# Recognising a charged helical surface on Ectobacillus DnaK

A binder that covers charged side chains takes away some of their water and must offer partners in return, while also fitting the nonpolar groups between them. That is the problem posed by this largely helical target, annotated as the molecular chaperone DnaK from Ectobacillus.

Target sequence: MDTATIYFDIRQELELIRRELRARLAQEQHQMYFMETSVELFGPVLTEEEAKRRTVLQHIQEDLKDVELALCKMDNGTYGVCEETGQTLSLRQLHIMPTARTMNELLYQRLQSV

Starting 70-residue minibinder: DREAAIATLREMARLARRPLRYYPVARFARETGLGPEFRAAVSPGELDLLRFYFRDDPRFQEILEKVEAQ

Every structure and effect described here comes from prediction, and no binding has been measured.

## 1. T8I

Binder Thr8, in helix 1, grazes target Leu107. The mutation T8I makes for an unchanged binder in the prediction. Isoleucine packs against target Leu111, but the added nonpolar contact brings no evident gain, and Thr8 stays.

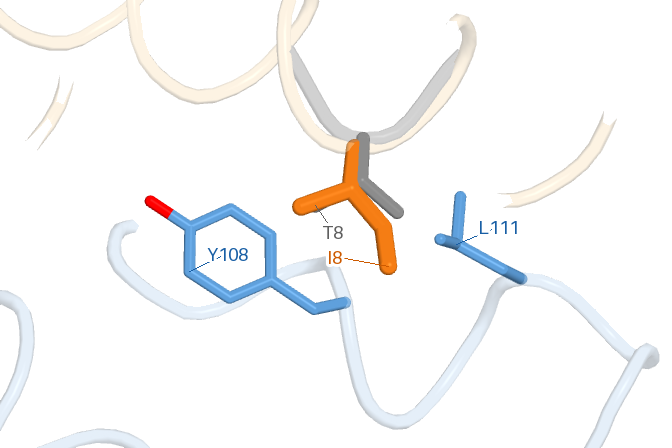
T8I near target Tyr108 and Leu111, with the old binder laid onto the new pose, the old side chain gray, the new orange and target residues blue. These views use one predicted model apiece and draw its polar contacts as dashes; the description keeps to bonds found in a majority of the models.

## 2. P19D

Binder Pro19, in helix 2, rests on target His59. With P19D, predicted binding deteriorates sharply. No reliable pose emerges, so the cause is uncertain: aspartate gives up proline's rigidity and may be repelled by nearby target carboxylates.

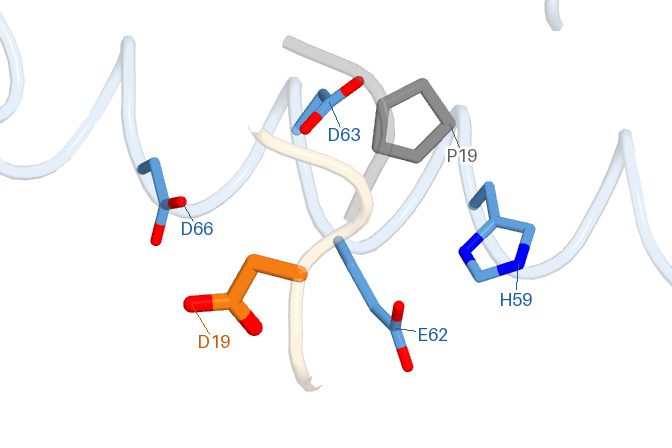
P19D laid onto the earlier design's pose, with target His59, Glu62, Asp63 and Asp66.

## 3. E31K

Binder Glu31, in helix 2, has no lasting target contact. After E31K, the modelled hold is neither tighter nor looser. Lysine also finds no partner, which probably explains the indifference to charge. Glu31 stays.

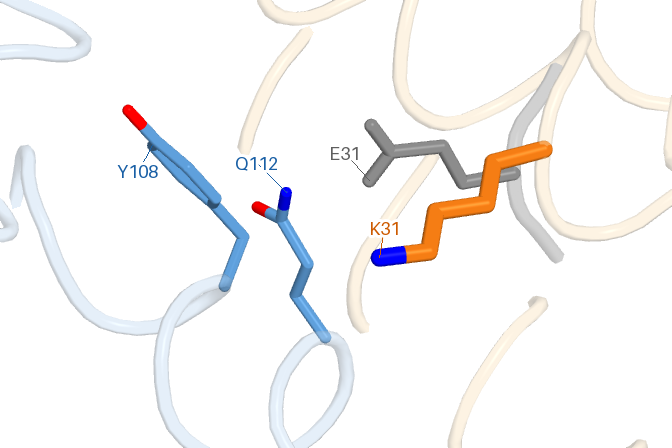
E31K with target Tyr108 and Gln112.

## 4. Y53N

Binder Tyr53, in helix 4, packs against target His59 and Ile60 and hydrogen-bonds to Asp63 and, through backbone, Arg24. The Y53N variant is predicted to perform worse than the best design so far. Its placement is uncertain, but asparagine is probably too short to replace both ring and hydroxyl.

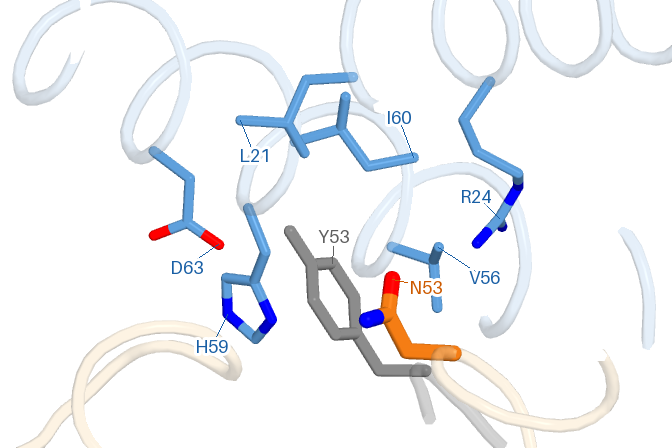
Y53N with target Arg24, His59, Ile60 and Asp63.

## 5. F52E

Binder Phe52, in helix 4, lies against target Lys52 and Val56. The F52E variant appears, as modelled, to bind more strongly and becomes the best design so far. Glutamate keeps that packing and adds a salt bridge to target Arg53 and a backbone hydrogen bond with Arg24. An acid seems to suit these basic surroundings, despite target Glu28 nearby.

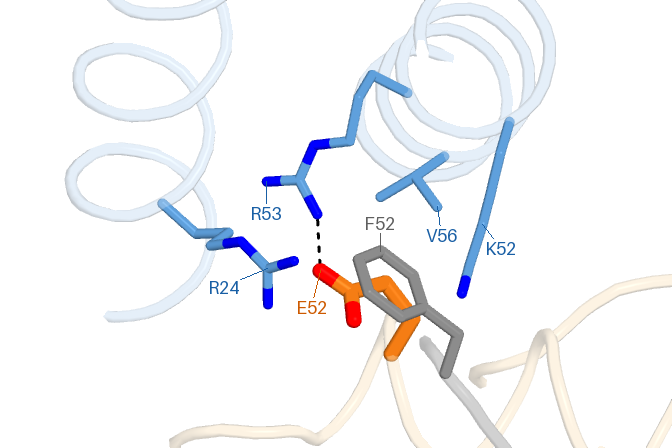
F52E with target Arg24, Lys52, Arg53 and Val56.

## 6. D56E

Binder Asp56, in a loop, brushes target Gln27. The D56E variant is expected to engage the target about as strongly as the best design so far. The longer acid still only skims Gln27 and is not kept.

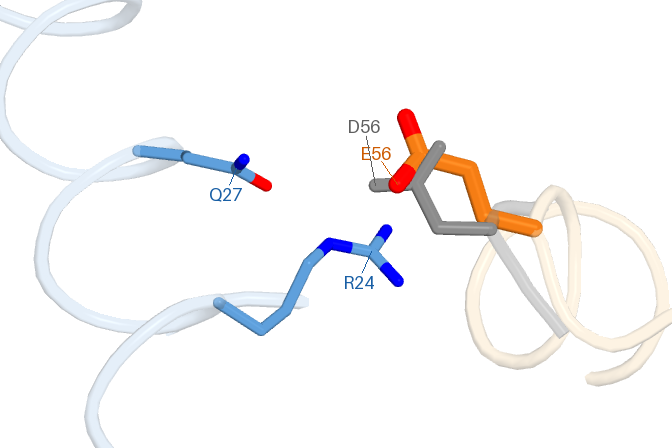
D56E with target Arg24 and Gln27.

## 7. L49Y

Binder Leu49, in helix 4, packs against target Val56 and His59. L49Y makes for a far better predicted binder and is carried forward. Tyrosine keeps that packing and hydrogen-bonds to His59. The pose also shifts: binder Arg18 pairs with target Asp63 and binder Pro24 meets target Met97, while binder Glu52 loses its bridge to target Arg53. The gain may owe as much to repositioning as to the new hydrogen bond.

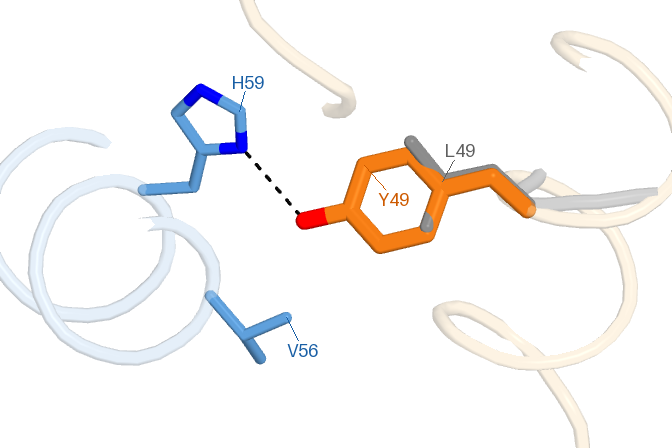
L49Y with target Val56 and His59, the old binder laid onto the new pose.

## 8. A40E

Binder Ala40, in helix 3, lies away from the interface. With A40E, predicted binding persists unchanged. Glutamate likewise reaches nothing on the target, and alanine stays.

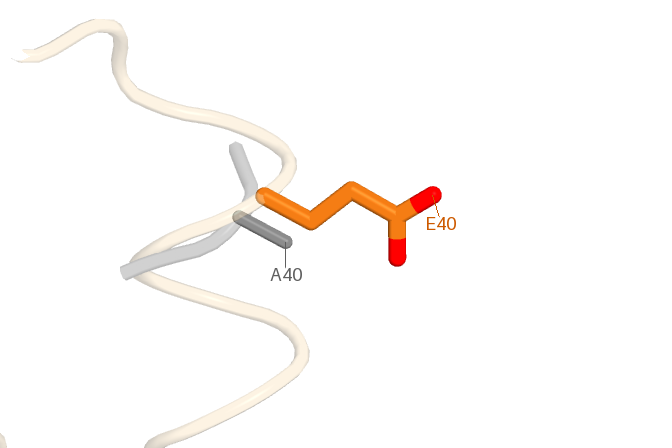
A40E, with no target residue close enough to draw.

## 9. A7E/P24F/T32N/D57S

Binder Ala7, in helix 1, has no steady contact. In helix 2, Pro24 touches target Ile96 and Met97, and Thr32 grazes target Val114. Binder Asp57, in a loop, sits against the like charge of target Glu20. With A7E/P24F/T32N/D57S, the computed hold is tighter, and all four mutations are kept.

Binder Phe24 spans target Ile17, Met97 and Pro98, and binder Ser57 hydrogen-bonds to target Glu20, while the new Glu7 and Asn32 have no steady partners. Binder Arg27 and Glu31 now reach target Glu13 and His95, respectively. Fuller nonpolar packing and relief of repulsion are both plausible causes, but neither is tested alone.

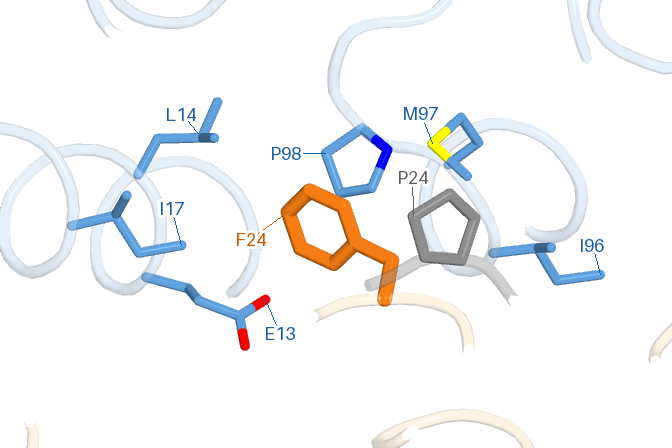
P24F with target Ile17, Ile96, Met97 and Pro98.

## 10. Y23R

Binder Tyr23, in helix 2, leans on target Ile17. The Y23R variant is predicted to perform on par with the best design so far. Arginine keeps the contact and bridges to target Glu20, perhaps gaining only what it pays in lost hydration. Tyr23 stays.

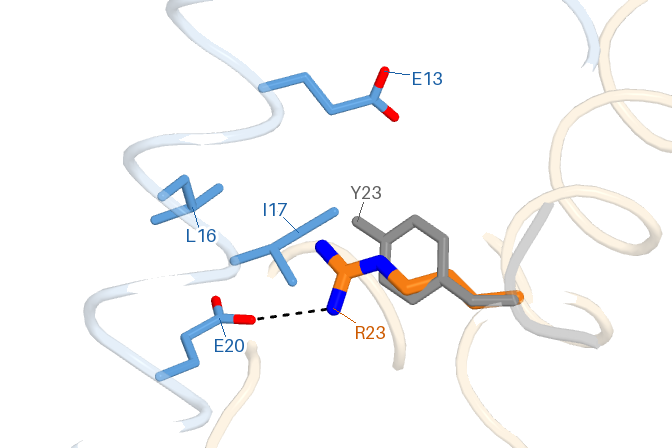
Y23R with target Ile17 and Glu20.

## 11. R18K

Binder Arg18, in a loop, packs against target Glu62 and pairs with Asp66. In the model, the R18K variant seems to bind about as strongly. Lysine loses the packing but preserves the salt bridge, suggesting that either cation serves. Arg18 stays.

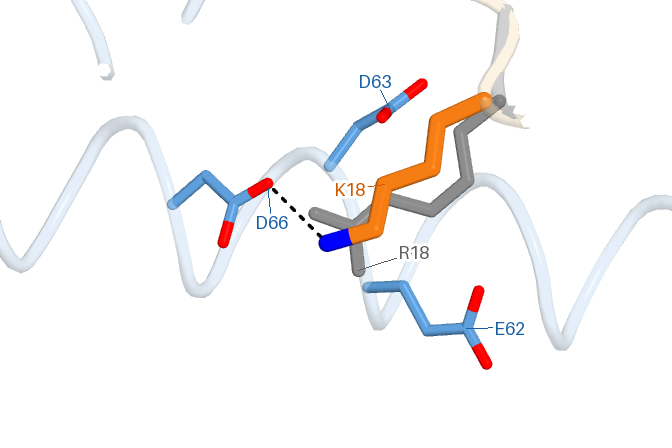
R18K with target Glu62, Asp63 and Asp66.

## 12. E7M/L20F/F28E/D56S

Binder Glu7 has no steady contact. In helix 2, Leu20 packs against target Ile17 and Asp63, with a backbone hydrogen bond to the latter, and Phe28 covers target Ile96. Binder Asp56 now hydrogen-bonds to target Gln27. The E7M/L20F/F28E/D56S variant is expected to engage the target far less strongly than the best design so far.

Binder Phe20 keeps the backbone bond but trades target Ile17 for Asp66 and Thr99. Binder Glu28 leaves target Ile96 for a salt bridge with Arg92. The new Ser56 only skims the target, and Met7 finds no partner. Lost nonpolar packing is a likely cause, though no single mutation can be blamed.

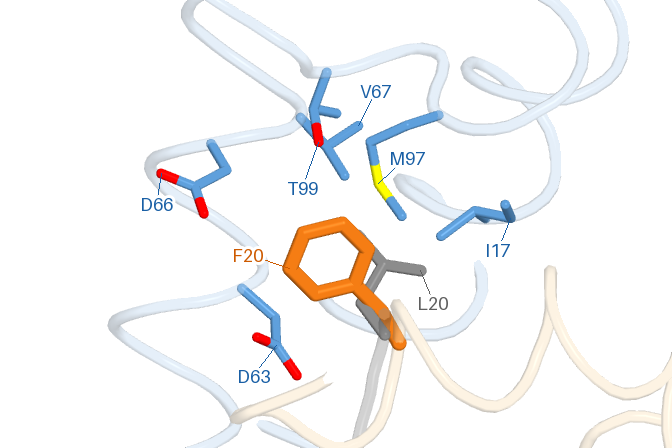
L20F with target Ile17, Asp63, Asp66 and Thr99.

## 13. P19H/R21W/F24Y/D56N

Binder Pro19 touches target His59, and binder Arg21, in helix 2, packs against target Met97 and pairs with Glu105. Binder Phe24 covers target Ile17, Met97 and Pro98, while binder Asp56 bonds to target Gln27. P19H/R21W/F24Y/D56N makes for a worse predicted binder.

The new His19 and Asn56 preserve the old contacts, but Trp21 cannot form the salt bridge. Binder Tyr24 hydrogen-bonds to target Thr99 and leaves Ile17, and binder Arg27 and Glu31 lose contacts with target His95. The damage may be shared among these changes.

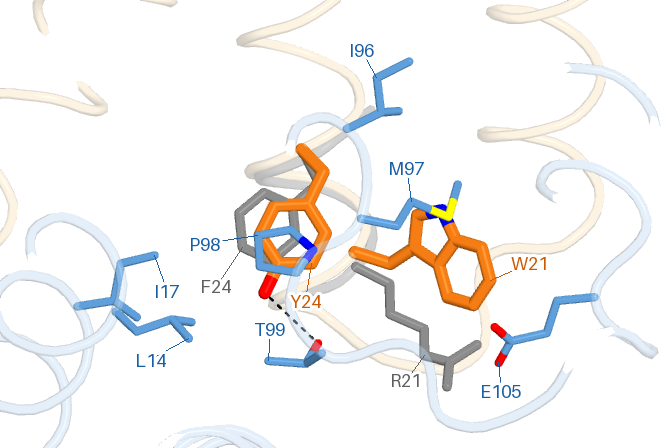
F24Y and R21W with target Ile17, Met97, Thr99 and Glu105.

## 14. R21Y

Binder Arg21 contacts target Met97 and Glu105. With R21Y alone, predicted binding is essentially unchanged. Tyrosine keeps the Met97 packing and hydrogen-bonds to target Asp66 and Thr99, which may offset the lost salt bridge. That bridge appears replaceable, although Arg21 stays.

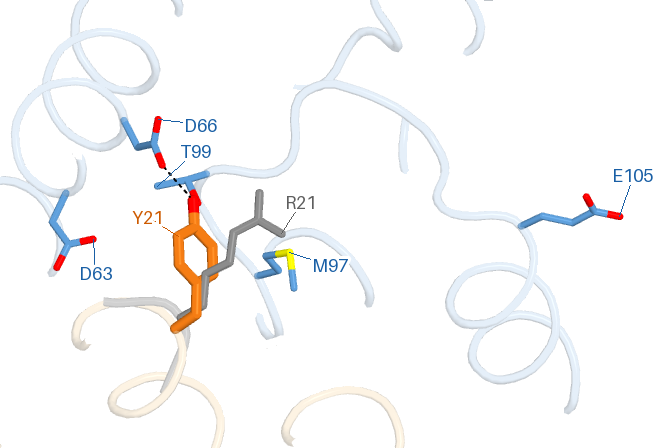
R21Y with target Asp66, Met97, Thr99 and Glu105.

## 15. Y49A

Binder Tyr49 packs against target Val56 and His59 and hydrogen-bonds to the histidine. After Y49A, the modelled hold is neither tighter nor looser, and tyrosine stays. Alanine makes no steady contact, so the contacts do not explain this result. Despite the earlier large gain from L49Y, the ring seems dispensable here, perhaps because the mutations adopted since then support the pose.

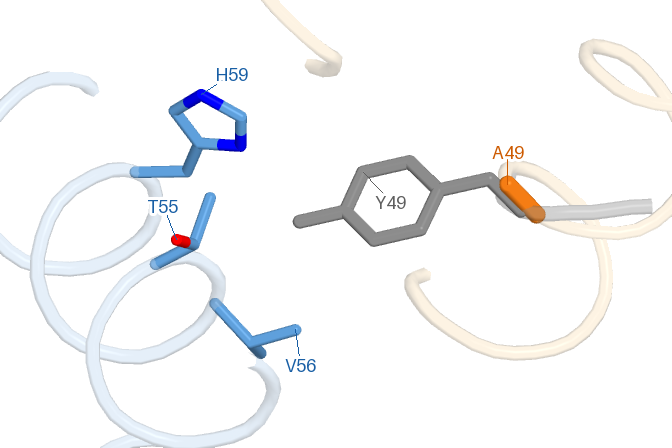
Y49A with target Thr55, Val56 and His59.

## 16. Y23F/F24L/E31Q/E52A

Binder Tyr23 and Phe24 both touch target Ile17, and the latter also covers Met97 and Pro98. Binder Glu31 hydrogen-bonds to target His95, and binder Glu52 now pairs with target Arg24. The Y23F/F24L/E31Q/E52A variant is predicted to perform worse than the best design so far.

Neither of the new Phe23 and Leu24 packs against target Ile17, binder Gln31 loses target His95, and binder Ala52 cannot form a salt bridge. Any of these losses could contribute.

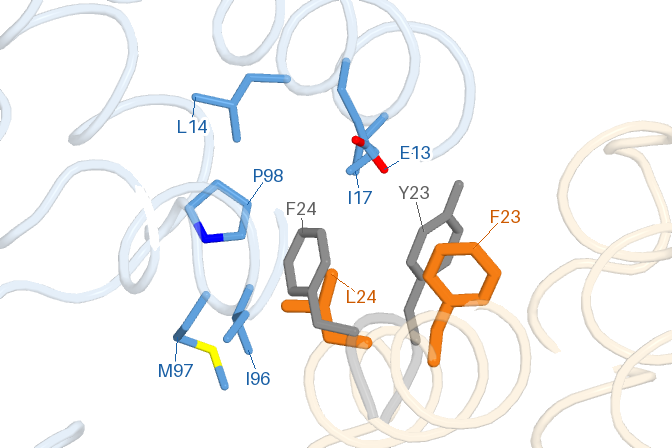
F24L and Y23F with target Glu13, Ile17, Met97 and Pro98.

## 17. E11Q

Binder Glu11, in helix 1, lies against target Tyr108. The E11Q variant seems, by prediction, to bind about as strongly and is not kept. Glutamine packs there too, so the charge probably matters little.

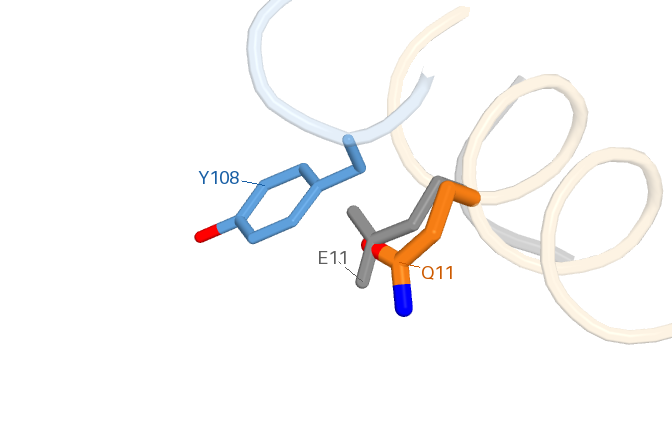
E11Q with target Tyr108.

## What this target wants from a binder

The best design overall is variant 9, which carries A7E/P24F/T32N/L49Y/F52E/D57S and is predicted to bind far better than the start.

Final sequence: DREAAIETLREMARLARRPLRYYFVARFARENGLGPEFRAAVSPGELDYLREYFRDSPRFQEILEKVEAQ

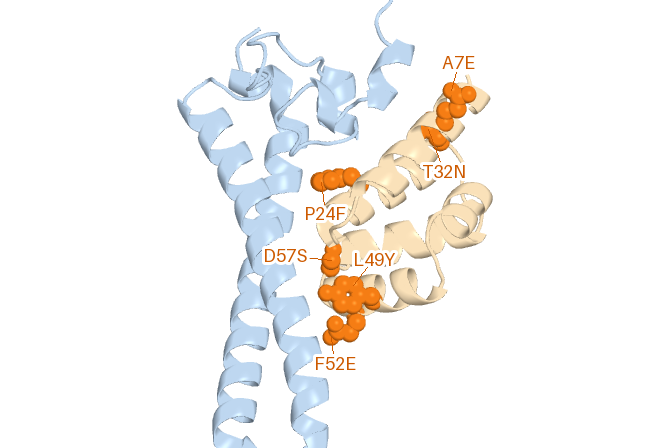
The final complex, with the target pale blue, the binder pale orange and side chains that differ from the start as orange spheres.

The predictions favor nonpolar cover for target Ile17, Ile96, Met97 and Pro98, supplied by binder Leu20, Phe24 and Phe28, although those positions are only ever changed alongside others. Single mutations support keeping binder Pro19 against target His59 and binder Tyr53 against target His59, Ile60 and Asp63. Tyrosine is favored over leucine at binder position 49, yet alanine serves as well in the final design.

At the polar edges, the predictions favor an acid at binder position 52, near target Arg24 and Arg53, and tentatively a neutral hydrogen-bonding residue at 57, facing target Glu20. Binder position 18 accepts either arginine or lysine, and positions 11, 21 and 23 tolerate charged or neutral side chains.

They argue against aspartate at binder position 19, a short amide at 53, and combinations that give up nonpolar packing, even when a new salt bridge or hydrogen bond comes in exchange.